A lysine on a strand of the target sits where the two chains of an antibody Fv meet, with a proline, a phenylalanine, a glutamate and an arginine from the antibody gathered around it. The target is a restriction endonuclease type IV Mrr domain-containing protein from an unclassified Sulfurospirillum, or possibly one domain of it.

Target sequence: MADLKYIVEFMSSKGKIFKSSQKIDLNLLQSRKKLDVFICVDLKGFYNIIFHTNQKSRITLASIDSIFELENKIIAHQKHNNKFKYLLISQAALCSKAKDILKQRGWRVYNDLV

Starting antibody: VH: QVQLQESGPGLVKPSETLSLTCTVSGGSINNVFESWGWIRQPPGKGLEWIGSIYYHGTTYYNPSLKSRVTISVDTSKNQFSLKMNSMTAADTAVYYCARLGAEPINENTIKPLDNLDYWGQGTLVTVSS VL: QSALTQPPSVSGAPGQRVAISCTGSSANIGAGEPVHWYQQLPRTAPKLLIYGNSKRPSGVPDRFSGSQSGTSASLVITGLQPEDEADYFCQSFDRSDIRQVFGTGTKVTVL

Predicted starting complex, target first:
Amino acid sequence: MADLKYIVEFMSSKGKIFKSSQKIDLNLLQSRKKLDVFICVDLKGFYNIIFHTNQKSRITLASIDSIFELENKIIAHQKHNNKFKYLLISQAALCSKAKDILKQRGWRVYNDLV
Amino acid sequence: QVQLQESGPGLVKPSETLSLTCTVSGGSINNVFESWGWIRQPPGKGLEWIGSIYYHGTTYYNPSLKSRVTISVDTSKNQFSLKMNSMTAADTAVYYCARLGAEPINENTIKPLDNLDYWGQGTLVTVSS
Amino acid sequence: QSALTQPPSVSGAPGQRVAISCTGSSANIGAGEPVHWYQQLPRTAPKLLIYGNSKRPSGVPDRFSGSQSGTSASLVITGLQPEDEADYFCQSFDRSDIRQVFGTGTKVTVL
Repeated sequence: MADLKYIVEFMSSKGKIFKSSQKIDLNLLQSRKKLDVFICVDLKGFYNIIFHTNQKSRITLASIDSIFELENKIIAHQKHNNKFKYLLISQAALCSKAKDILKQRGWRVYNDLV
Repeated sequence: QVQLQESGPGLVKPSETLSLTCTVSGGSINNVFESWGWIRQPPGKGLEWIGSIYYHGTTYYNPSLKSRVTISVDTSKNQFSLKMNSMTAADTAVYYCARLGAEPINENTIKPLDNLDYWGQGTLVTVSS
Repeated sequence: QSALTQPPSVSGAPGQRVAISCTGSSANIGAGEPVHWYQQLPRTAPKLLIYGNSKRPSGVPDRFSGSQSGTSASLVITGLQPEDEADYFCQSFDRSDIRQVFGTGTKVTVL
């Protein structure tokens, strides 16, 4: 499980600075998925939803379908109509089809293997 | 108690490069939530933000100065530095280093305010032939 | 926006109230970016006076107060004292330029 400090530090090392960062309590979304979710506002004011997975096994189509289900719950709970930017942080490799689907949707994918 | 101290030459010739260093004591520059800034003030005039740096090396510069400014950090020495190329008489000013603070912070929220809560005493840099 | 607008000077007699405006735009104060205030005594570095629009650091007297509305902010000094004679600067963040911006500065004179 990644905490907020870890995510902020990781993204800073990639040159991305946020003026506001918030960890989302998945219990409030009635979700028991093993994912960490953060909403971060960048310096231009754009909202970023960051998903972090601790999964060590390869990221499959089923894995990203699970992420998209959680995305839908998050969007349903938001009180504003801002367009979100999406990021996935994973230590595990993505299968090529999962990677292509995320890229086609404009998601950014980061590897935090260490 | 965090303290900042500027060091460097007080006199720079036109067209040459200014190089200043800020030494931080009483606290660590390795805090990911704070950033470190350079501000200048021409004699009798207002304050101008030059740029800021995070300890990982991510930098933001005043767009009007960006082309000739470099800010760097040396975490092993707890220092950050300013390099400004092509100095002219218009660059004569007191140069300050300062910390941009990070509040509020708790386990679920980080929202840095970027208030300049600690300042160095300032160093006058004169650009003269 | 390269600078927030402040009046060049304000003055008051001891014990009186003065107010200093800080006017920005929809890209900074109007976008919800916080406003901070600094006091600069002669020949000294600026000192943080108010942060987050209205919060006072430890050691700052409660006769200093800050507020924000729309694209503008205000610093109010009540019970004006001779030692309040100084320059005052506001600061905010401009989202359009990704820069920290200072106000043009206000000299407070105690009569």

Every effect reported here rests on a computed assessment of a predicted interface, so neither structures nor outcomes are measured. Numbering is sequential along each chain. Antibody residues carry VH or VL, and all other numbered residues belong to the target. Each mutant is made from, and compared with, the best design so far, called the incumbent.

Q: VH Asn108 makes a backbone hydrogen bond with Lys23, and VH Thr109 grazes Leu4, Ser21 and Gln22. What happens with serine in place of VH Asn108 and leucine in place of VH Thr109?

A: The mutant scores below the incumbent. It yields no reliable pose, so its contacts are unknown. Serine could in principle make the same backbone bond, which suggests an effect on loop shape from either mutation.

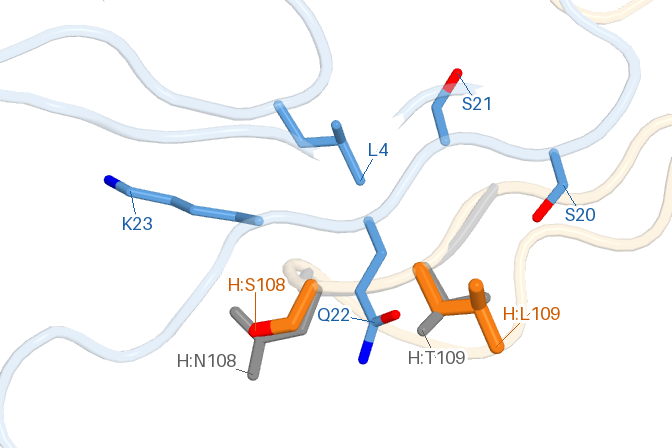
Serine at VH 108 and leucine at VH 109 near Leu4, Ser21, Gln22 and Lys23, with old side chains gray, new ones orange and target residues blue. Here and below, any dashes link polar atoms that lie close in one sampled model; the description keeps to bonds found in a majority of the models.

Q: VH Phe33 rests against Lys5 and Val8. VH Thr58 hydrogen-bonds to the Ser12 backbone and touches Gly15 and Ile17. How do tyrosine in place of VH Phe33 and tryptophan in place of VH Thr58 fare?

A: The pair is predicted to be strongly deleterious, and the complex cannot be modelled with confidence. Tryptophan lacks threonine's hydroxyl and may be too large beside Gly15, though this mutant cannot separate the two mutations.

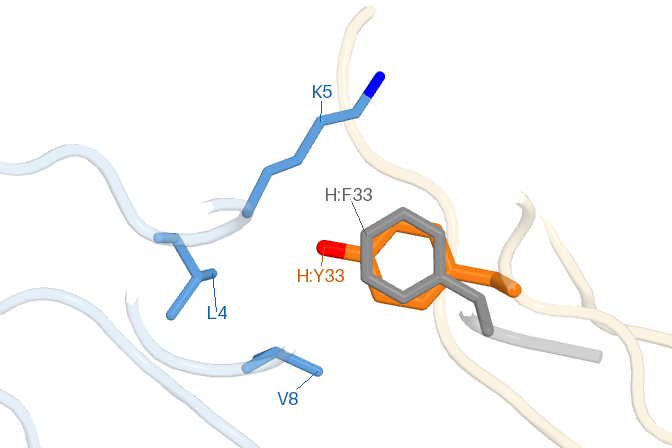
Tyrosine at VH 33, laid onto the incumbent's pose near Leu4, Lys5 and Val8.

Q: VH Glu107 only brushes Leu4. What does proline in place of VH Glu107 do?

A: It is predicted to be harmful, and no dependable pose emerges. With so little contact to lose, the likely cause is proline's restriction of the CDR-H3 backbone, or perhaps the lost charge.

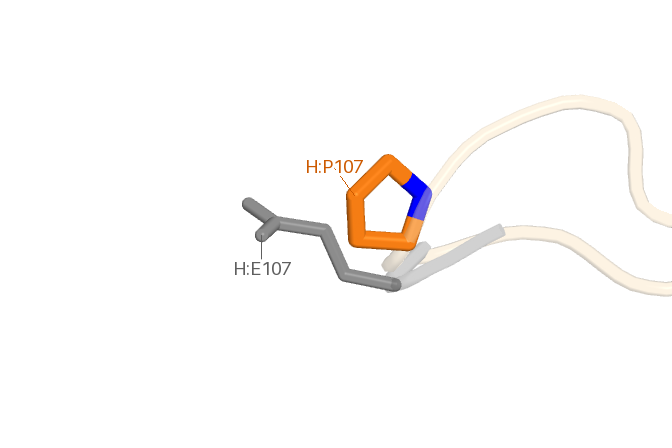
Proline at VH 107, with no target residue near enough to draw.

Q: VH Ile110 touches Leu4 and Val8 and pairs its backbone with that of Ser21, while VH Pro112 lies against Lys19. What follows from valine in place of VH Ile110 and leucine in place of VH Pro112?

A: This mutant scores far above the incumbent and replaces it. Valine keeps Leu4 and the Ser21 bond but gives up Val8. Leucine contacts Phe18 as well as Lys19 and forms a backbone hydrogen bond with the latter. Elsewhere, VH His56 gains packing against Glu9, and VH Asn108 against Lys23. Proline has no amide hydrogen to donate, so replacing it plausibly extends the pairing of CDR-H3 with the target strand, although valine may share the credit.

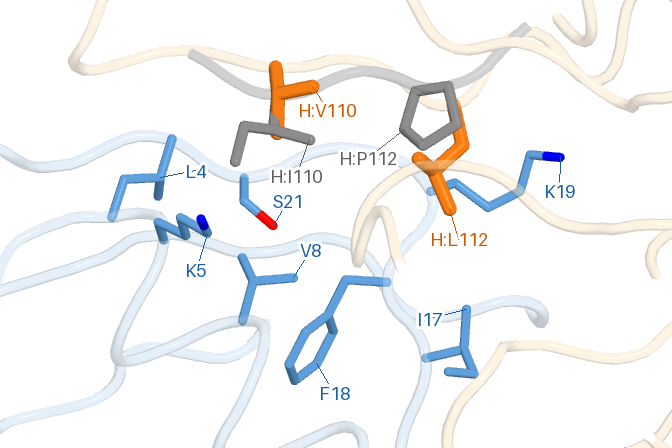
Valine at VH 110 and leucine at VH 112 beside Leu4, Val8, Phe18, Lys19 and Ser21.

Q: VH Tyr60 covers Ile17 and Leu43, and VH Leu112 now meets Phe18 and Lys19. What about lysine in place of VH Tyr60 and tyrosine in place of VH Leu112?

A: Together they are predicted to be very harmful. Both new residues keep the old partners, and tyrosine adds Ser20, while VH His56 loses Ser13. The cost may come from a charge on a hydrophobic patch, a bulky ring against the strand, or both.

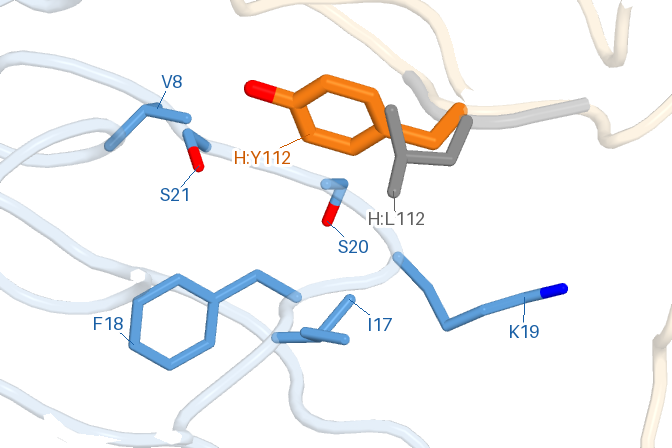
Tyrosine at VH 112 beside Phe18, Lys19 and Ser20.

Q: VH His56 hydrogen-bonds to Glu9 and lies against it and Ser13. What is the effect of asparagine in place of VH His56?

A: The mutation is predicted to be deleterious. Asparagine moves to Ser12 and Ile17, bonding to the Ser12 backbone. VH Tyr55 loses its hydrogen bond to Glu9, and VH Val32 and VH Phe33 lose Lys5. A ring here may seat the neighbouring loops on the target helix better than a small amide does.

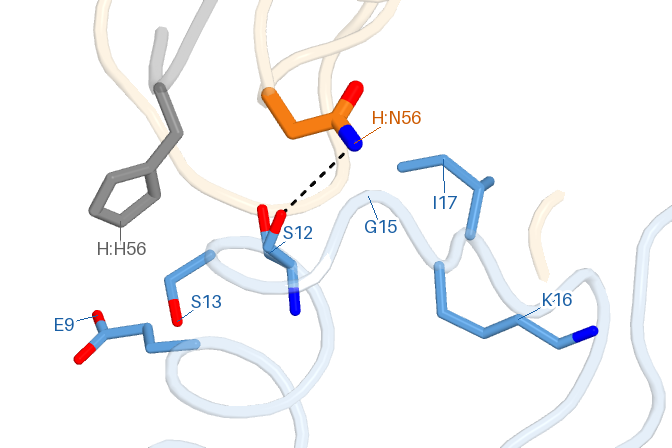
Asparagine at VH 56 among Glu9, Ser12, Ser13 and Ile17.

Q: VH Phe33 contacts Lys5 and Val8, and VL Phe93 contacts Lys19 and Leu43. How does the design respond to glycine in place of VH Phe33 and valine in place of VL Phe93?

A: It scores far below the incumbent. Neither new residue keeps a lasting contact with the target, and packing against Lys23 and Gly45 is lost elsewhere. Removing both rings probably leaves gaps, but the share of each is unknown.

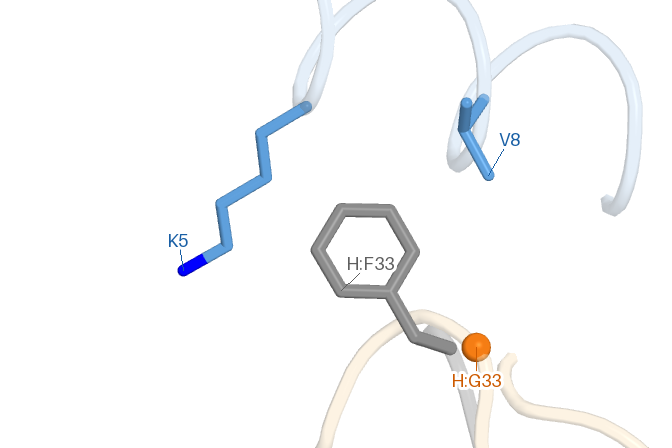
Glycine at VH 33 opposite Lys5 and Val8.

Q: VH Asp114 forms a salt bridge with Lys19, which VL Phe93 touches along with Leu43. What comes of tyrosine in place of VH Asp114 and glutamate in place of VL Phe93?

A: The exchange is predicted to be harmful. Glutamate takes over the salt bridge and tyrosine takes over Leu43, but the positive VL Arg95 ends up near Lys19, and some packing against Lys5 and Ile17 disappears. An acid and a ring apparently cannot simply trade places.

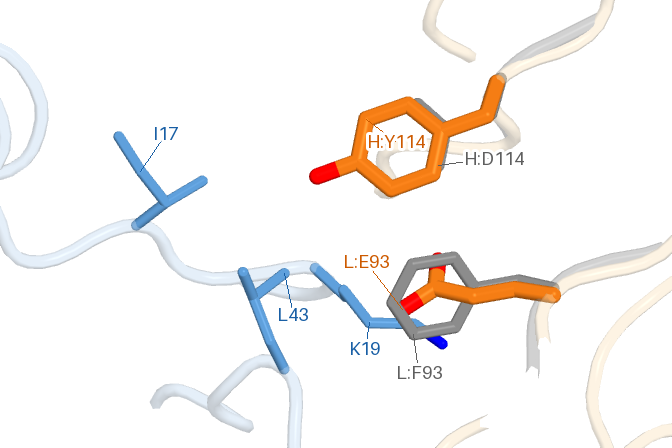
Glutamate at VL 93 and tyrosine at VH 114 around Ile17, Lys19 and Leu43.

Q: VH Val110 touches Leu4 and pairs with the Ser21 backbone, while VL Arg95 lies along Lys44 and Gly45. What results from asparagine in place of VH Val110 and alanine in place of VL Arg95?

A: A strongly deleterious effect is predicted, with no trustworthy pose to inspect. Asparagine is more polar than valine and less suited to a strand, and alanine lacks arginine's reach, so either could be responsible.

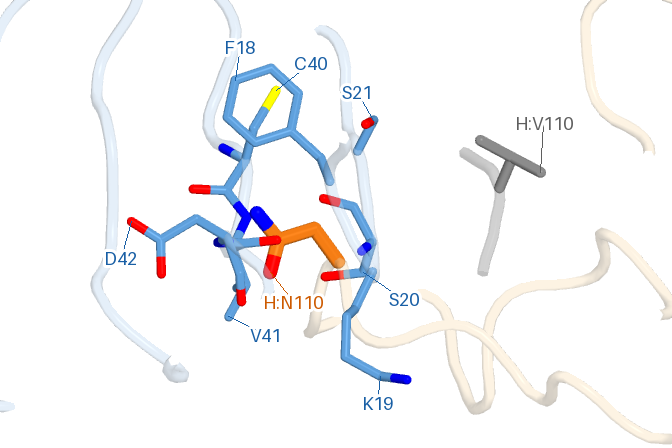
Asparagine at VH 110, laid onto the incumbent's pose near Phe18, Lys19, Ser20 and Ser21.

Q: VH Tyr54 leans on Ile17, and VH Thr109 skims Leu4, Ser21 and Gln22. Where do arginine in place of VH Tyr54 and isoleucine in place of VH Thr109 leave the design?

A: It scores far below the incumbent. Arginine still reaches Ile17 and isoleucine settles against Gln22, but Lys19 loses its salt bridge to VH Asp114 and its contact with VL Phe93. A charge beside hydrophobic Ile17 may shift the whole fit, though isoleucine could contribute.

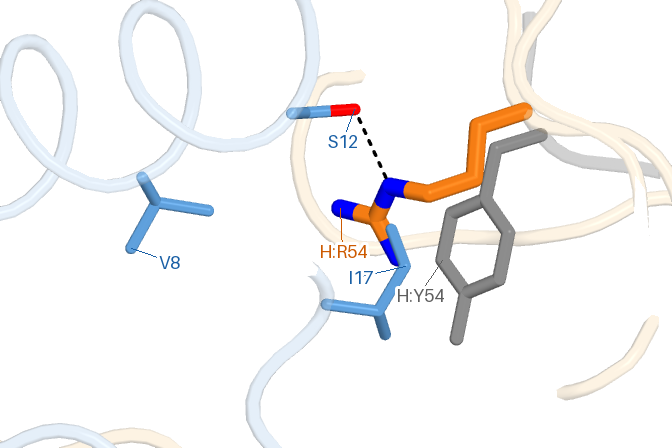
Arginine at VH 54 near Val8, Ser12 and Ile17.

Q: VH Lys111 makes only glancing contact with Lys19 and Ser20. What does glutamine in place of VH Lys111 do?

A: It is predicted to be neutral, and the incumbent keeps its lysine. Glutamine touches the same residues just as lightly, suggesting that the charge here matters little.

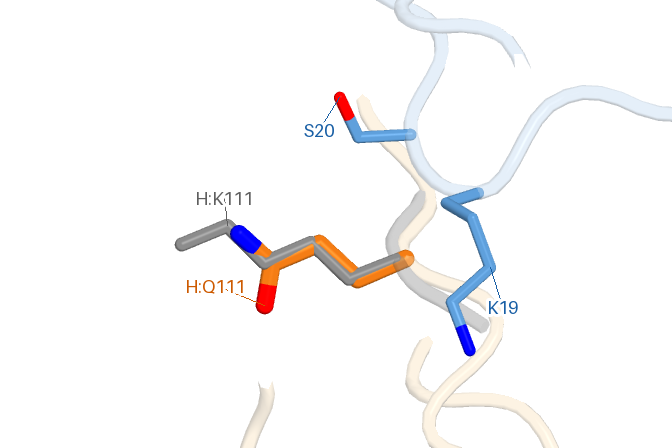
Glutamine at VH 111 beside Lys19 and Ser20.

Q: VH Leu112 sits against Phe18 and Lys19, and VL Ile98 against Leu43 and Lys44. How do tyrosine in place of VH Leu112 and leucine in place of VL Ile98 fare?

A: The combination is predicted to be very harmful. Both positions keep their contacts, so these do not explain the result. Farther off, VH Val32 loses Lys5 and VH Tyr55 loses its bond to Glu9. Tyrosine at VH 112 again accompanies a large drop, which casts suspicion on it without isolating it.

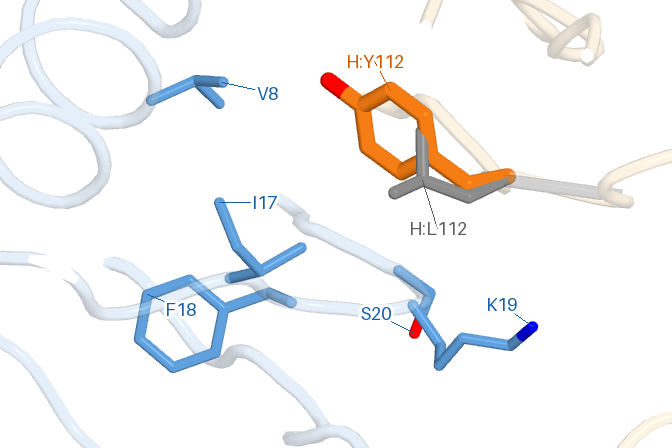
Tyrosine at VH 112 with Val8, Ile17, Phe18, Lys19 and Ser20.

Q: VH Lys111 grazes Lys19 and Ser20, and VH Leu112 contacts Phe18 and Lys19. What happens with serine in place of VH Lys111 and phenylalanine in place of VH Leu112?

A: The mutant scores below the incumbent. Serine stays peripheral, and phenylalanine keeps leucine's contacts, with added hydrogen bonding to Lys19. Since VH 111 tolerates glutamine, the ring is the likelier burden, though the contacts do not show why.

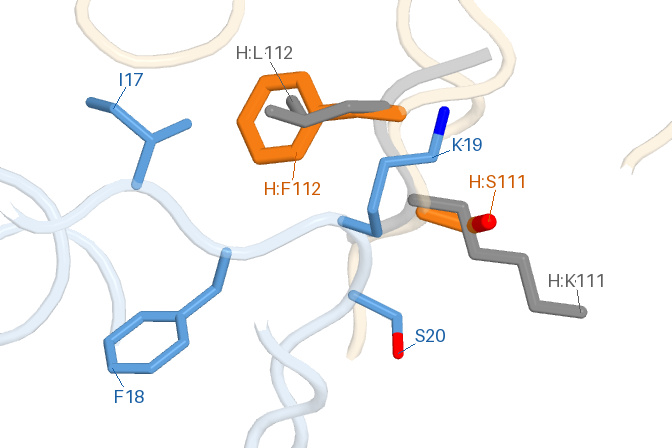
Serine at VH 111 and phenylalanine at VH 112 along Ile17, Phe18, Lys19 and Ser20.

Q: VH Tyr60 spans Ile17 and Leu43, while VL Ile98 meets Leu43 and Lys44. What about asparagine in place of VH Tyr60 and leucine in place of VL Ile98?

A: These mutations are predicted to be deleterious. Leucine preserves its position's contacts, but asparagine loses Ile17 and scarcely reaches Leu43, and VH Tyr55 no longer bonds to Glu9. Uncovering the hydrophobic patch is a plausible cause.

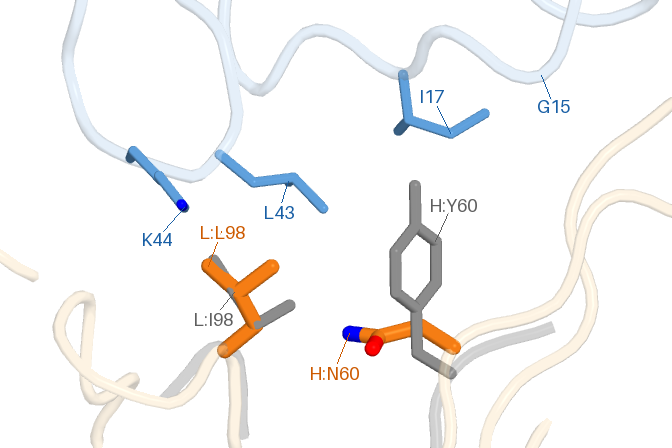
Asparagine at VH 60 and leucine at VL 98 near Ile17, Leu43 and Lys44.

Q: VH Phe33 lies on the helix at Lys5 and Val8. What is the effect of tyrosine in place of VH Phe33 alone?

A: It is predicted to be beneficial, and this mutant becomes the incumbent. Tyrosine keeps Val8, loses Lys5 and makes no new hydrogen bond to the target, so the contacts leave the gain unexplained. The result points to tryptophan at VH 58 as the trouble in the earlier pair, although CDR-H3 has since changed.

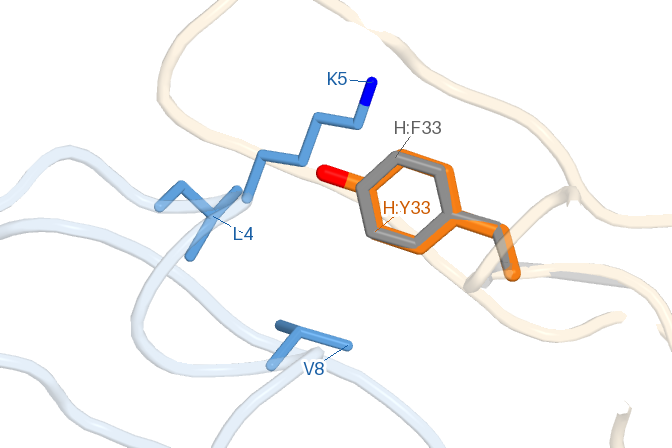
Tyrosine at VH 33 beside Leu4, Lys5 and Val8.

Q: VH His56 now touches Glu9, Ser12 and Ser13, and VH Thr109 still brushes Leu4, Ser21 and Gln22. What follows from tyrosine in place of VH His56 and arginine in place of VH Thr109?

A: The pair is predicted to be harmless, but brings no clear gain and is not kept. Tyrosine lies against Glu9 and Ser13, and arginine against Gln22. This fits the idea that a ring suits VH 56, unless opposing effects cancel.

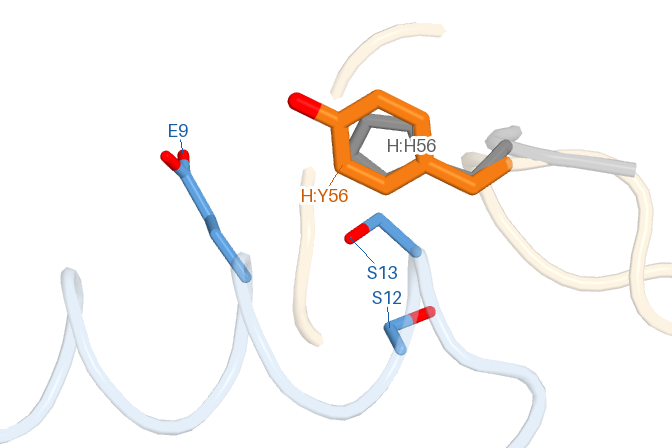
Tyrosine at VH 56 facing Glu9, Ser12 and Ser13.

Q: VH Leu112 contacts Phe18 and Lys19, and VH Asp114 pairs with the charge of Lys19. What comes of valine in place of VH Leu112 and glycine in place of VH Asp114?

A: The mutant scores below the incumbent. Valine keeps its packing and backbone bond with Lys19 but misses Phe18, and glycine has no stable contact. The shorter side chain, the missing salt bridge or both probably account for the drop.

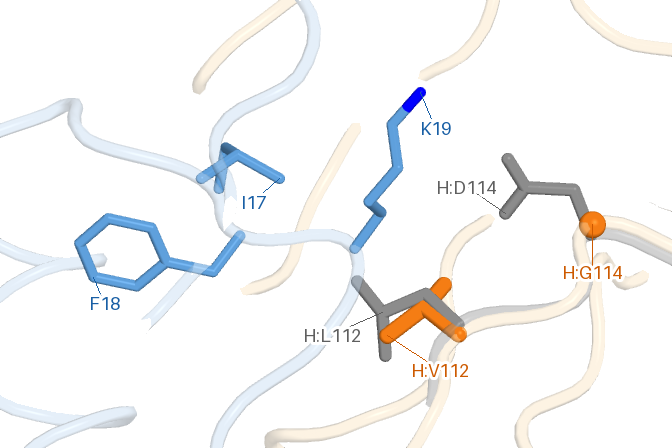
Valine at VH 112 and glycine at VH 114 near Ile17, Phe18 and Lys19.

The best design carries VH Tyr33, VH Val110 and VH Leu112. It scores far above the starting antibody, and its interface is predicted with confidence.

Final antibody: VH: QVQLQESGPGLVKPSETLSLTCTVSGGSINNVYESWGWIRQPPGKGLEWIGSIYYHGTTYYNPSLKSRVTISVDTSKNQFSLKMNSMTAADTAVYYCARLGAEPINENTVKLLDNLDYWGQGTLVTVSS VL: QSALTQPPSVSGAPGQRVAISCTGSSANIGAGEPVHWYQQLPRTAPKLLIYGNSKRPSGVPDRFSGSQSGTSASLVITGLQPEDEADYFCQSFDRSDIRQVFGTGTKVTVL

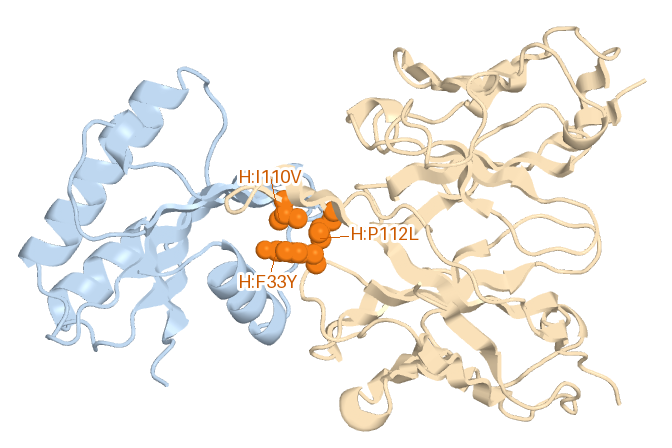
The whole final complex, with the target pale blue, the antibody pale orange and side chains that differ from the start as orange spheres.

The predictions favor a CDR-H3 whose backbone pairs with Lys23, Ser21 and Lys19 through VH 108, 110 and 112. Among the combinations tried, the best has compact, hydrophobic valine at VH 110 and leucine at VH 112, which offers an amide hydrogen and reaches Phe18. Around Lys19, the favored arrangement has acids at VH 114 and VL 33 and an aromatic ring at VL 93. Tyrosines at VH 54 and 60 cover the patch formed by Ile17 and Leu43, while the helix is best met by tyrosine at VH 33, a ring at VH 56 and a small threonine at VH 58. VH 111 appears more forgiving.

The predictions disfavor proline at VH 107 and asparagine at VH 56. On the less certain evidence of paired mutations, they also disfavor aromatics at VH 112, a polar residue at VH 110, bulk at VH 58, positive charges beside Ile17, and small residues in place of the interface's aromatic rings.